The target is the CheY-P phosphatase CheC from Bacillota.

Target sequence: MMEDTYTHLQIDCLREVVNIGGGNAATSLSRLLNKRIDMTVPIIEVLSYEEVYTSIMAEDKVVNSVIMNMMGDGEGIFVFIASMDATESLAKMMMQSDEEVSDEIKNSALVELVNITVSSFLNAISKMIDANLITSIPFKITDMFGAVLSSVYMETEYFDENIMIIKNEFSYNGNRIETSLYFVPRPGVLEKLFKTLGV

Starting minibinder sequence: SLLGPVKEADKEWLRELLSGIEPEQIASRAQYFIYKMIKKGYSLDEVVKAASEVFRELGLTVKLKVRDEFGKVRDVQLPNPNQ

Structure prediction before any mutation:
């Protein structure tokens, strides 16, 4: 459990750091979409790899996902997941149109949205902890969740017995948009963060 | 390990996973199959052998990074050119 690995103070500190990053990302996303977008208070979980497959969503649910690696003074992976309906809605917001959009436009819109969101998230955190954090080029996958997760799992070398997952959800006018941003830090990254912040 | 060669039912599941998909989905579906088979108790060697049979049958090719039964990352080509 989370309490067995990290102190209550450390988890509160992490939640605050993620909140600041999430706030910056939500601001940038709101400007991009010309709509007020909020991000929820982050949910922080420590899960076994098997629990990730079973506790987030059905393995056979088709989703749009965009994956970005974090590099530099800290390493990790961002996974942005949107339902097919949420992707359509976000693309229409970006185009400021109710007209149907092509798959090519939806894909480009989603990748751009995620790039801005993740970059804004990291920008705030980089300034807060005086770190050099950069991202890889986005990689988009549309498939069932189990396949997406397996691709992420195979691309990382982080798979210990337990994985920390930090989840933010988006909302518009108080209504949940079926999208989530997951951050999976590389083992050791959080220990460095806590040391830097004195907790 | 607990299992030997990959069973025919599991190979049939791979055929189903690869049925009616777009070319962009081949890699993630193959990775998903390999993950589930390693979790089930097969060795990577047996899973790659079985997956290669299916990939040859379907005329598909892919290069992947996968994790073996010990958690070590391996580069794999399906079909395996050495089989």
């Amino acid at each position: 459990m989370m309490e067995d690995t990290y102190t209550h103070l450390q988890i509160d500190c992490l939640r605050e750091v993620v909140n600041i990053g999430g706030g910056n990302a939500a601001t940038s996303l709101s400007r991009l979409l010309n709509k007020r977008i909020d991000m929820t208070v982050p949910i922080i979980e420590v899960l076994s790899y098997e629990e990730v497959y079973t506790s987030i969503m059905a393995e056979d649910k088709v989703v749009n996902s965009v994956i970005m690696n974090m590099m530099g003074d800290g390493e990790g992976i961002f996974v942005f997941i949107a339902s097919m309906d949420a992707t359509e809605s976000l693309a229409k917001m970006m185009m400021q149109s109710d007209e149907e959009v092509s798959d090519e436009i939806k894909n480009s819109a989603l990748v751009e949205l995620v790039n801005i969101t993740v970059s804004s998230f990291l920008n705030a955190i980089s300034k807060m902890i005086d770190a050099n954090l950069i991202t890889s080029i986005p990689f988009k996958i549309t498939d069932m969740f189990g396949a997406v997760l397996s691709s992420v799992y195979m691309e990382t070398e982080y798979f210990d017995e337990n994985i920390m997952i930090i989840k933010n959800e988006f909302s518009y006018n108080g209504n949940r948009i079926e999208t989530s941003l997951y951050f999976v830090p590389r083992p050791g990254v959080l220990e460095k963060l806590f040391k830097t912040l004195g907790v | 390990s607990l299992l030997g060669p990959v069973k025919e039912a599991d190979k049939e599941w791979l055929r189903e996973l690869l049925s009616g998909i777009e070319p962009e989905q081949i890699a993630s579906r193959a990775q998903y199959f390999i993950y589930k088979m390693i979790k089930k108790g097969y060795s990577l060697d047996e899973v790659v052998k079985a997956a290669s049979e299916v990939f040859r049958e379907l005329g598909l090719t892919v290069k992947l990074k996968v994790r073996d039964e010990f958690g070590k990352v391996r580069d794999v080509q399906l079909p395996n050119p050495n089989q």

Every structure and every change in binding described here is computed by a model rather than measured.

The first mutant changes the binder by Y35W, and its predicted hold on the target is neither tighter nor looser. Tyr35, on the binder's second helix, rests against target Tyr49 and Tyr53, while tryptophan keeps only Tyr53. The larger ring seems to add nothing, and the starting design remains the incumbent.

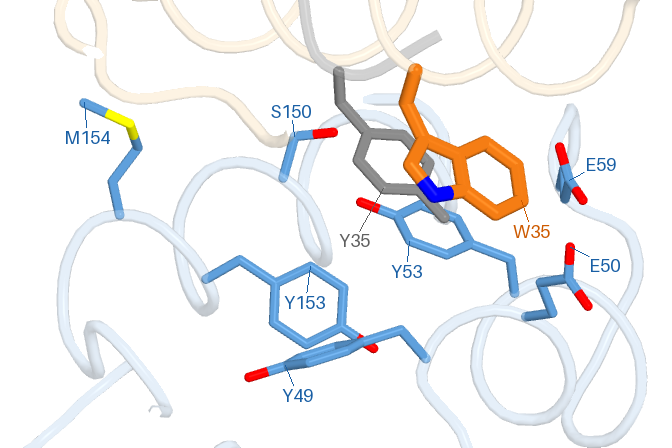
Y35W near target Tyr49 and Tyr53, with the old side chain in gray, the new one in orange and target residues in blue. These views use one predicted model apiece and draw its polar contacts as dashes; the text counts only contacts that most of the models share.

The predicted affinity of the S28T, E46D mutant comes out ahead of the incumbent's. On helix 2, Thr28 trades serine's hydrogen bond to target Asp143 for packing and stays against Ala147. Binder Gln31, Ile34 and Tyr35 gain contacts with target Glu155, Met154 and Ser150, respectively, while binder Tyr32 leaves target Tyr53. Position 46, on helix 3, makes no lasting contact either way, so threonine's extra methyl is the likelier cause, though it is not tested alone. Both mutations carry forward.

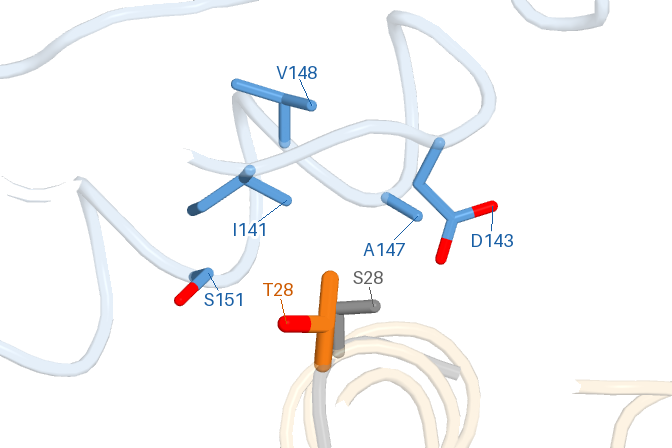
S28T beside target Asp143 and Ala147.

The computed outcome for K65R is a wash. On the binder's first strand, lysine grazes target Met154 and Glu155, while arginine settles against Glu155. The closer contact brings no evident benefit, and Lys65 stays.

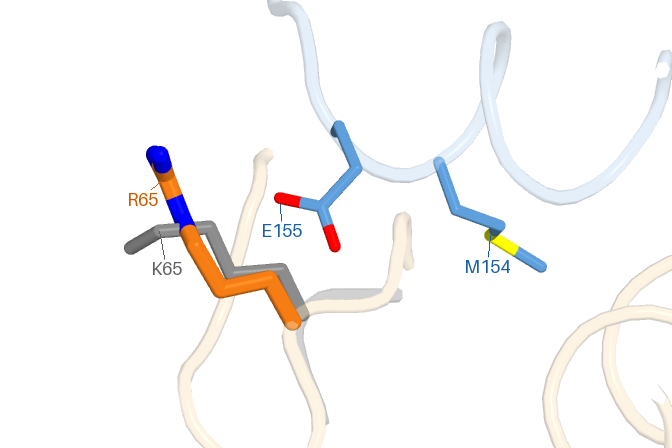
K65R with target Met154 and Glu155.

Y32S is predicted to be highly unfavorable for binding. From helix 2, Tyr32 hydrogen-bonds to target Glu59 and lies across Met144, Gly146, Ala147 and Ser150. Serine retains only Ala147. It has a hydroxyl too, but apparently lacks the reach and breadth of the ring, and new contacts elsewhere do not compensate.

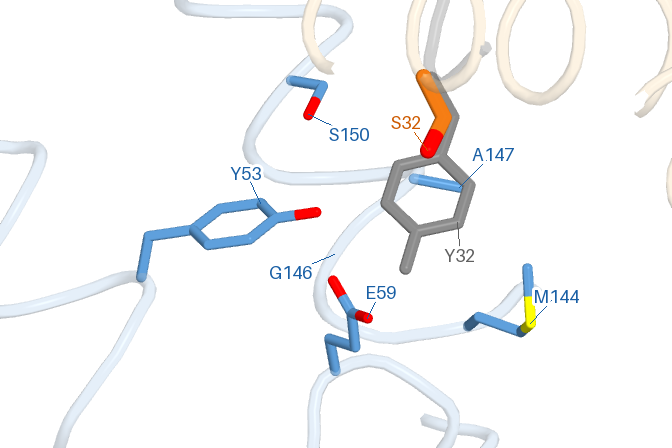
Y32S among target Glu59, Met144, Gly146, Ala147 and Ser150.

With K36R and K39Q, the modelled interface is likely worse than the incumbent's. Both sit on helix 2, where Arg36 preserves the salt bridge to target Glu59 and Gln39 skims target Glu50 as lysine did. These contacts do not explain the loss, and both lysines stay.

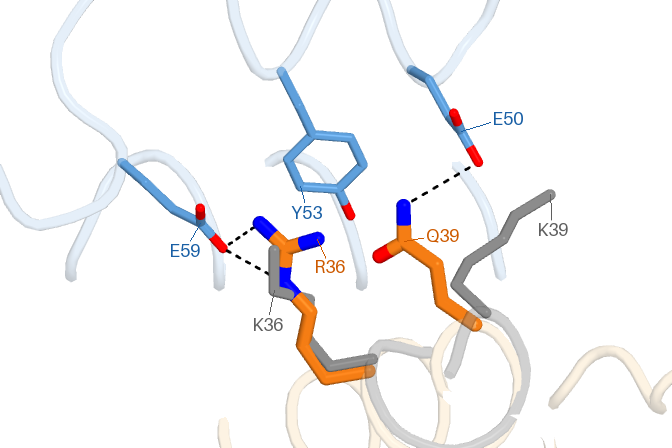
K36R and K39Q near target Glu50, Tyr53 and Glu59.

Against the incumbent, V66A with R67K is predicted to bind more strongly. On strand 1, Ala66 has less contact with target Met154 than valine had. Lys67, like arginine, hydrogen-bonds to the backbone of target Tyr153 and Thr156 and leans on Tyr153 and Met154. The contacts reveal neither the reason for the gain nor which mutation supplies it. This mutant becomes the incumbent.

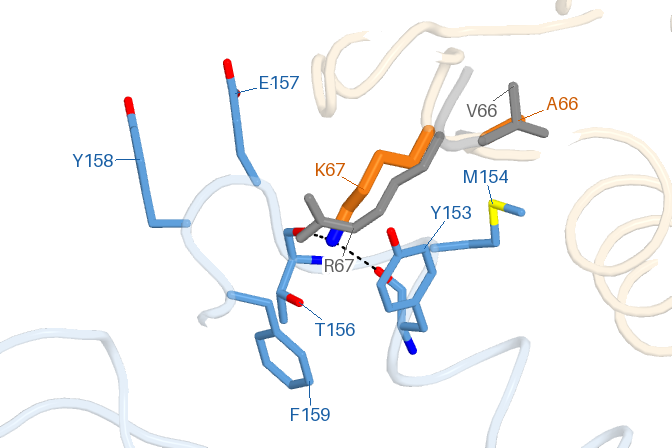
V66A and R67K beside target Tyr153, Met154 and Thr156.

K65R, tried on this new background, leaves the predicted hold about as tight as before. Lysine and arginine both lie against target Glu155, suggesting that either long, positive side chain serves. The incumbent is unchanged.

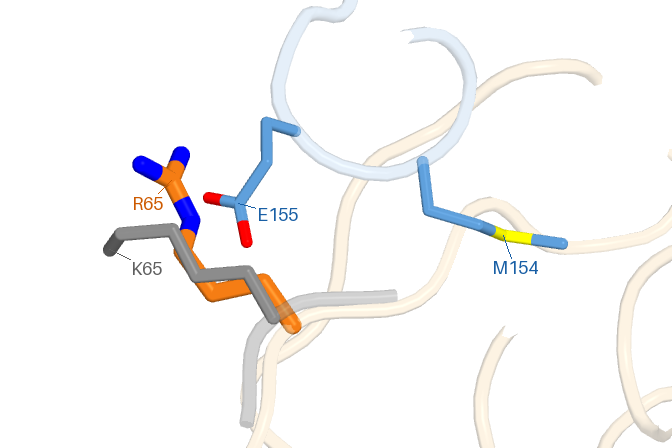
K65R next to target Met154 and Glu155.

The modelled affinity of the Q25L, R29V mutant comes out far behind. In the incumbent, these helix 2 residues converge on target Asp143: Gln25 gives a hydrogen bond, and Arg29 forms a salt bridge while also touching Met144. Leucine and valine can make neither polar interaction, and the binder adopts a different pose with both against target Phe139. The polar pair probably helps to position the helix.

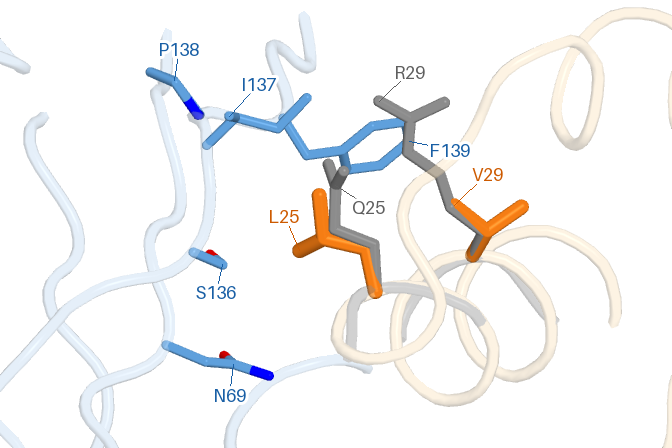
Q25L and R29V near target Pro138 and Phe139, with the old binder laid onto the new pose.

For Q25I with A66K, the predicted outcome is a large loss. Ile25 gives up the hydrogen bond and scarcely reaches target Asp143. Lys66 meets target Met154, but binder Ile34 loses that residue, and binder Gln31 loses its bond to target Glu155. Either mutation could contribute, and neither is kept.

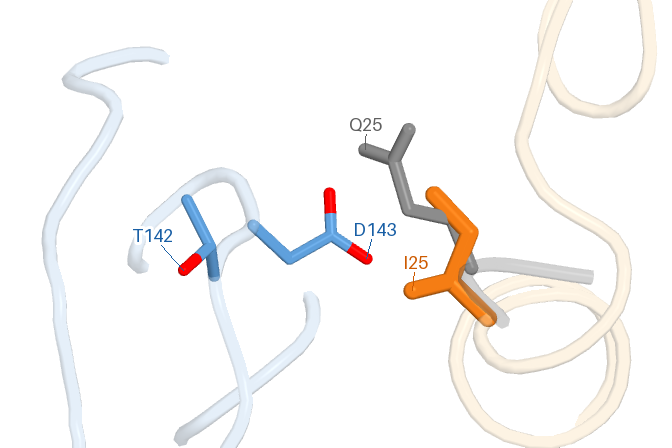
Q25I beside target Thr142 and Asp143.

Y35V is computed to be neutral for binding. Valine keeps target Tyr53, Ser150 and Met154 and exchanges Tyr153 for Tyr49, while binder Lys67 gains a bond to the backbone of target Phe159. Together with the tryptophan result, this suggests that position 35 accepts hydrophobic side chains of quite different sizes. Tyr35 stays.

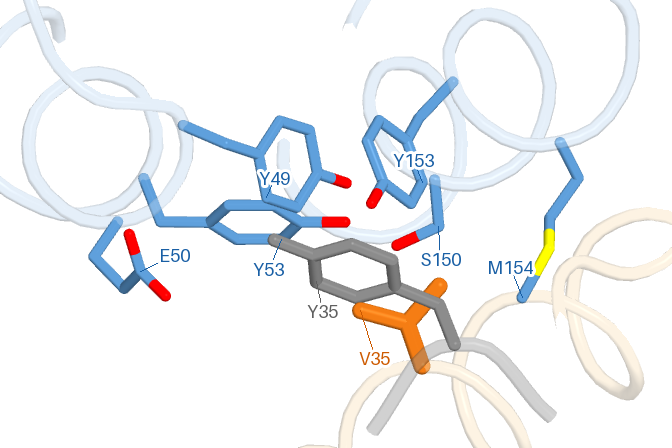
Y35V among target Tyr49, Tyr53, Ser150 and Met154.

The modelled interface for Q25F is likely far worse than the incumbent's. Phenylalanine rests on target Thr142, abandoning glutamine's hydrogen bond and packing with Asp143. This mutation stands alone, so it shows that position 25 matters in the model. A need for hydrogen bonding there would also fit the leucine and isoleucine mutants.

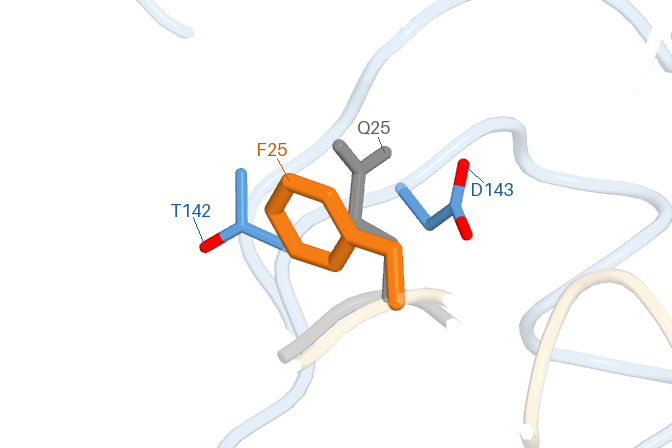
Q25F with target Thr142 and Asp143.

Compared with the incumbent, T28N with K36M is expected to bind far more weakly. Thr28 had nestled against target Asp143 and Ala147, and Lys36 had paired with target Glu59. The mutant cannot be placed reliably, so there are no new contacts to read. Uncharged methionine cannot keep the salt bridge, but asparagine may also fit poorly.

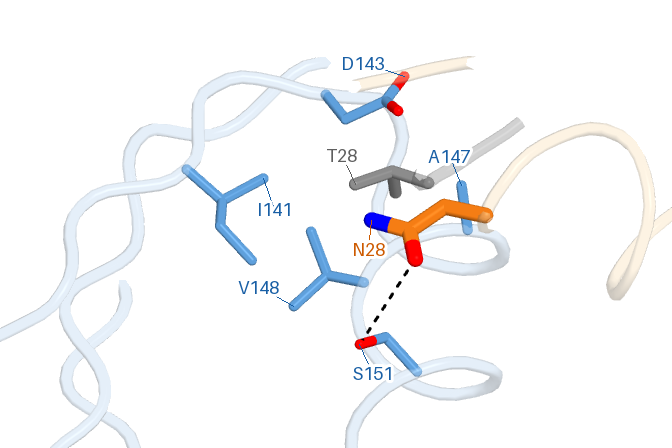
T28N near target Asp143 and Ala147.

Introducing Y32V and K72N makes the predicted hold much looser, again with no dependable pose. Lys72, on strand 2, has no persistent target contact in the incumbent, whereas Tyr32 bonds to target Glu59 and covers the surface around Gly146. Given Y32S, losing the tyrosine is the more plausible cause.

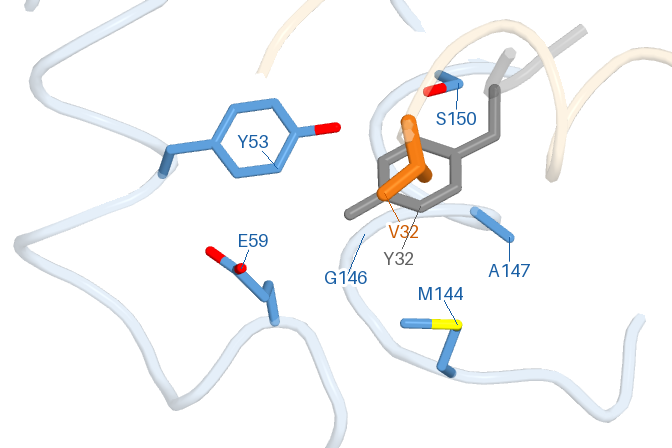
Y32V among target Glu59, Met144, Gly146 and Ala147.

The computed affinity of K67D falls far behind the incumbent's. Lysine's hydrogen bonds to the backbone of target Tyr153 and Thr156 disappear, leaving aspartate against Phe159. Binder Gln31 also loses its bonds to target Ser151 and Glu155. The site seems to want a long, positive donor such as lysine or arginine, whereas aspartate is short, negative and unable to donate to backbone carbonyls.

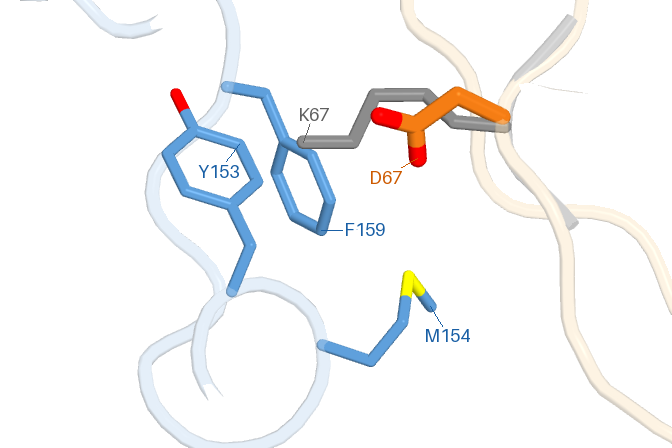
K67D near target Tyr153, Met154 and Phe159, with the old binder laid onto the new pose.

The predicted outcome for Q31H is a gain. On helix 2, histidine keeps glutamine's hydrogen bond to target Ser151 and loses the one to Glu155, but it now packs against Ser150 and Glu155 as well as Ser151 and Met154. The flat ring may cover this helical surface better while remaining polar. Meanwhile, binder Thr28 gains a hydrogen bond to target Asp143, and binder Gln25 moves its bond from Asp143 to the backbone of target Thr142. This mutant becomes the incumbent.

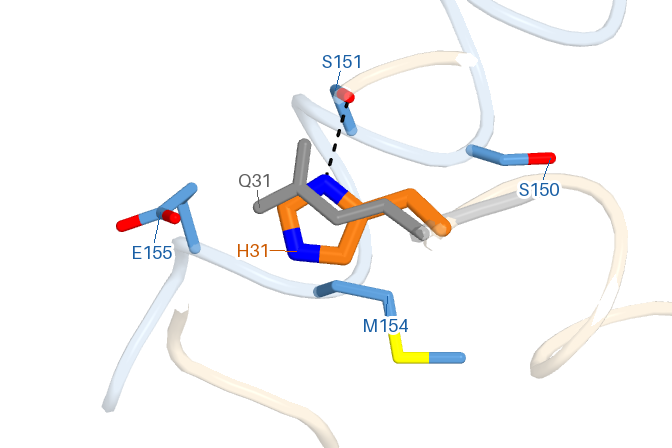
Q31H beside target Ser150, Ser151, Met154 and Glu155.

Y32P with A66V is modelled as strongly unfavorable for binding. Of tyrosine's target partners, Pro32 keeps only Met144. Val66 makes no stable contact, and the pose shifts. Proline removes the ring and its hydroxyl and tends to distort helices, making it the likelier cause, though the two mutations are not separated.

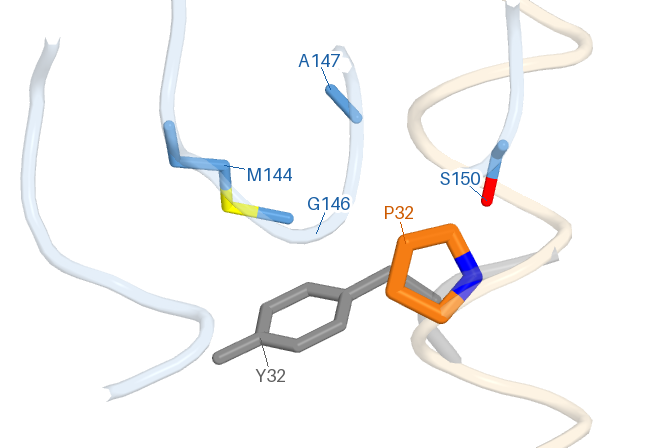
Y32P near target Met144, Gly146 and Ala147, with the old binder laid onto the new pose.

With L17F and H31T, the predicted interface is likely much worse than the incumbent's. Phe17, on helix 1, presses on target Met144, which leucine only brushed. Thr31 keeps just target Met154, losing the Ser151 hydrogen bond and the rest of histidine's packing. Threonine may be too short to bridge the gap, although Phe17 could share the responsibility.

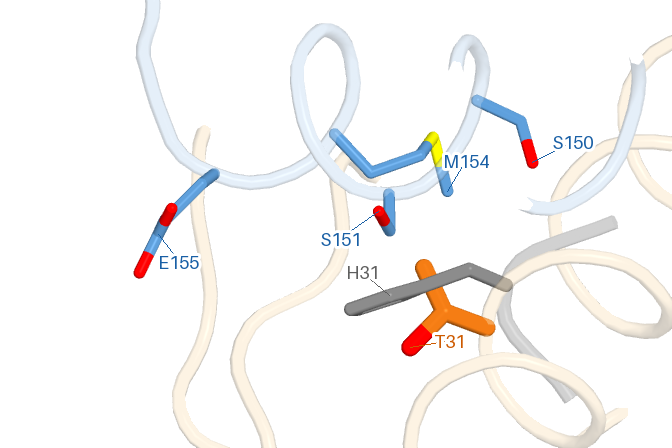
H31T with target Ser150, Ser151, Met154 and Glu155.

Set against the incumbent, R29L with Y32P is predicted to bind far more weakly, and no trustworthy pose emerges. The mutations remove the side chains that formed the salt bridge to target Asp143 and the hydrogen bond to target Glu59, both of which also touched Met144. Losing two likely anchors from one helix would account for the result, and the incumbent stays.

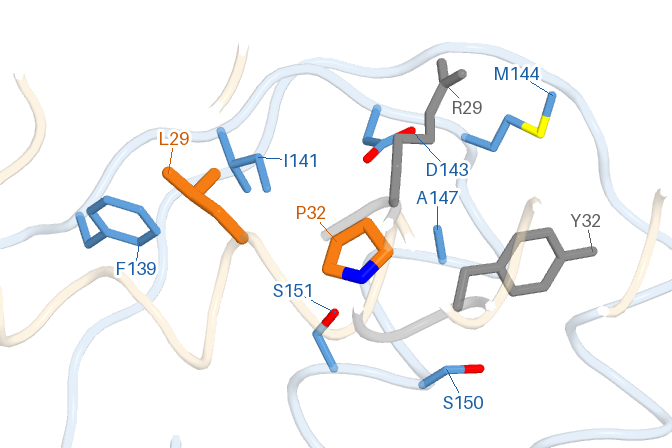
R29L and Y32P near target Asp143, Met144 and Ala147.

The best design overall is the Q31H mutant, which also carries S28T, E46D, V66A and R67K. It is predicted to bind far better than the start, and its interface is modelled with confidence.

Final sequence: SLLGPVKEADKEWLRELLSGIEPEQIATRAHYFIYKMIKKGYSLDDVVKAASEVFRELGLTVKLKAKDEFGKVRDVQLPNPNQ

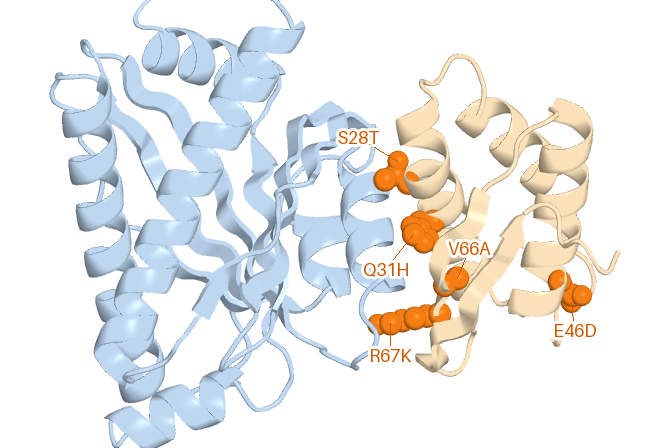
The whole final complex, with the target in pale blue, the binder in pale orange and the side chains that differ from the start as orange spheres.

The predictions favor a binder that meets CheC with its second helix and first strand. On the helix, they favor tyrosine at 32, to cover target Met144, Gly146, Ala147 and Ser150 while reaching Glu59. Around target Asp143, they favor a hydrogen-bonding glutamine at 25 and, on the evidence of paired mutations, threonine at 28 and a positive arginine at 29. Position 31 does best with histidine, a polar ring that bonds to target Ser151 and packs broadly. Binder Lys36 and Lys39 pair with target Glu59 and Glu50 in the final model. On the strand, position 67 calls for a long, positive donor to the backbone of target Tyr153 and Thr156.

There is latitude at binder position 35, where tyrosine, tryptophan and valine fare alike, and at 65, where lysine and arginine do. The predictions argue against hydrophobic residues at 25, small residues or proline at 32, and a negative charge at 67. With less certainty, because those mutations came in pairs, they also disfavor shortening 31 or removing the positive charges at 29, 36 and 39.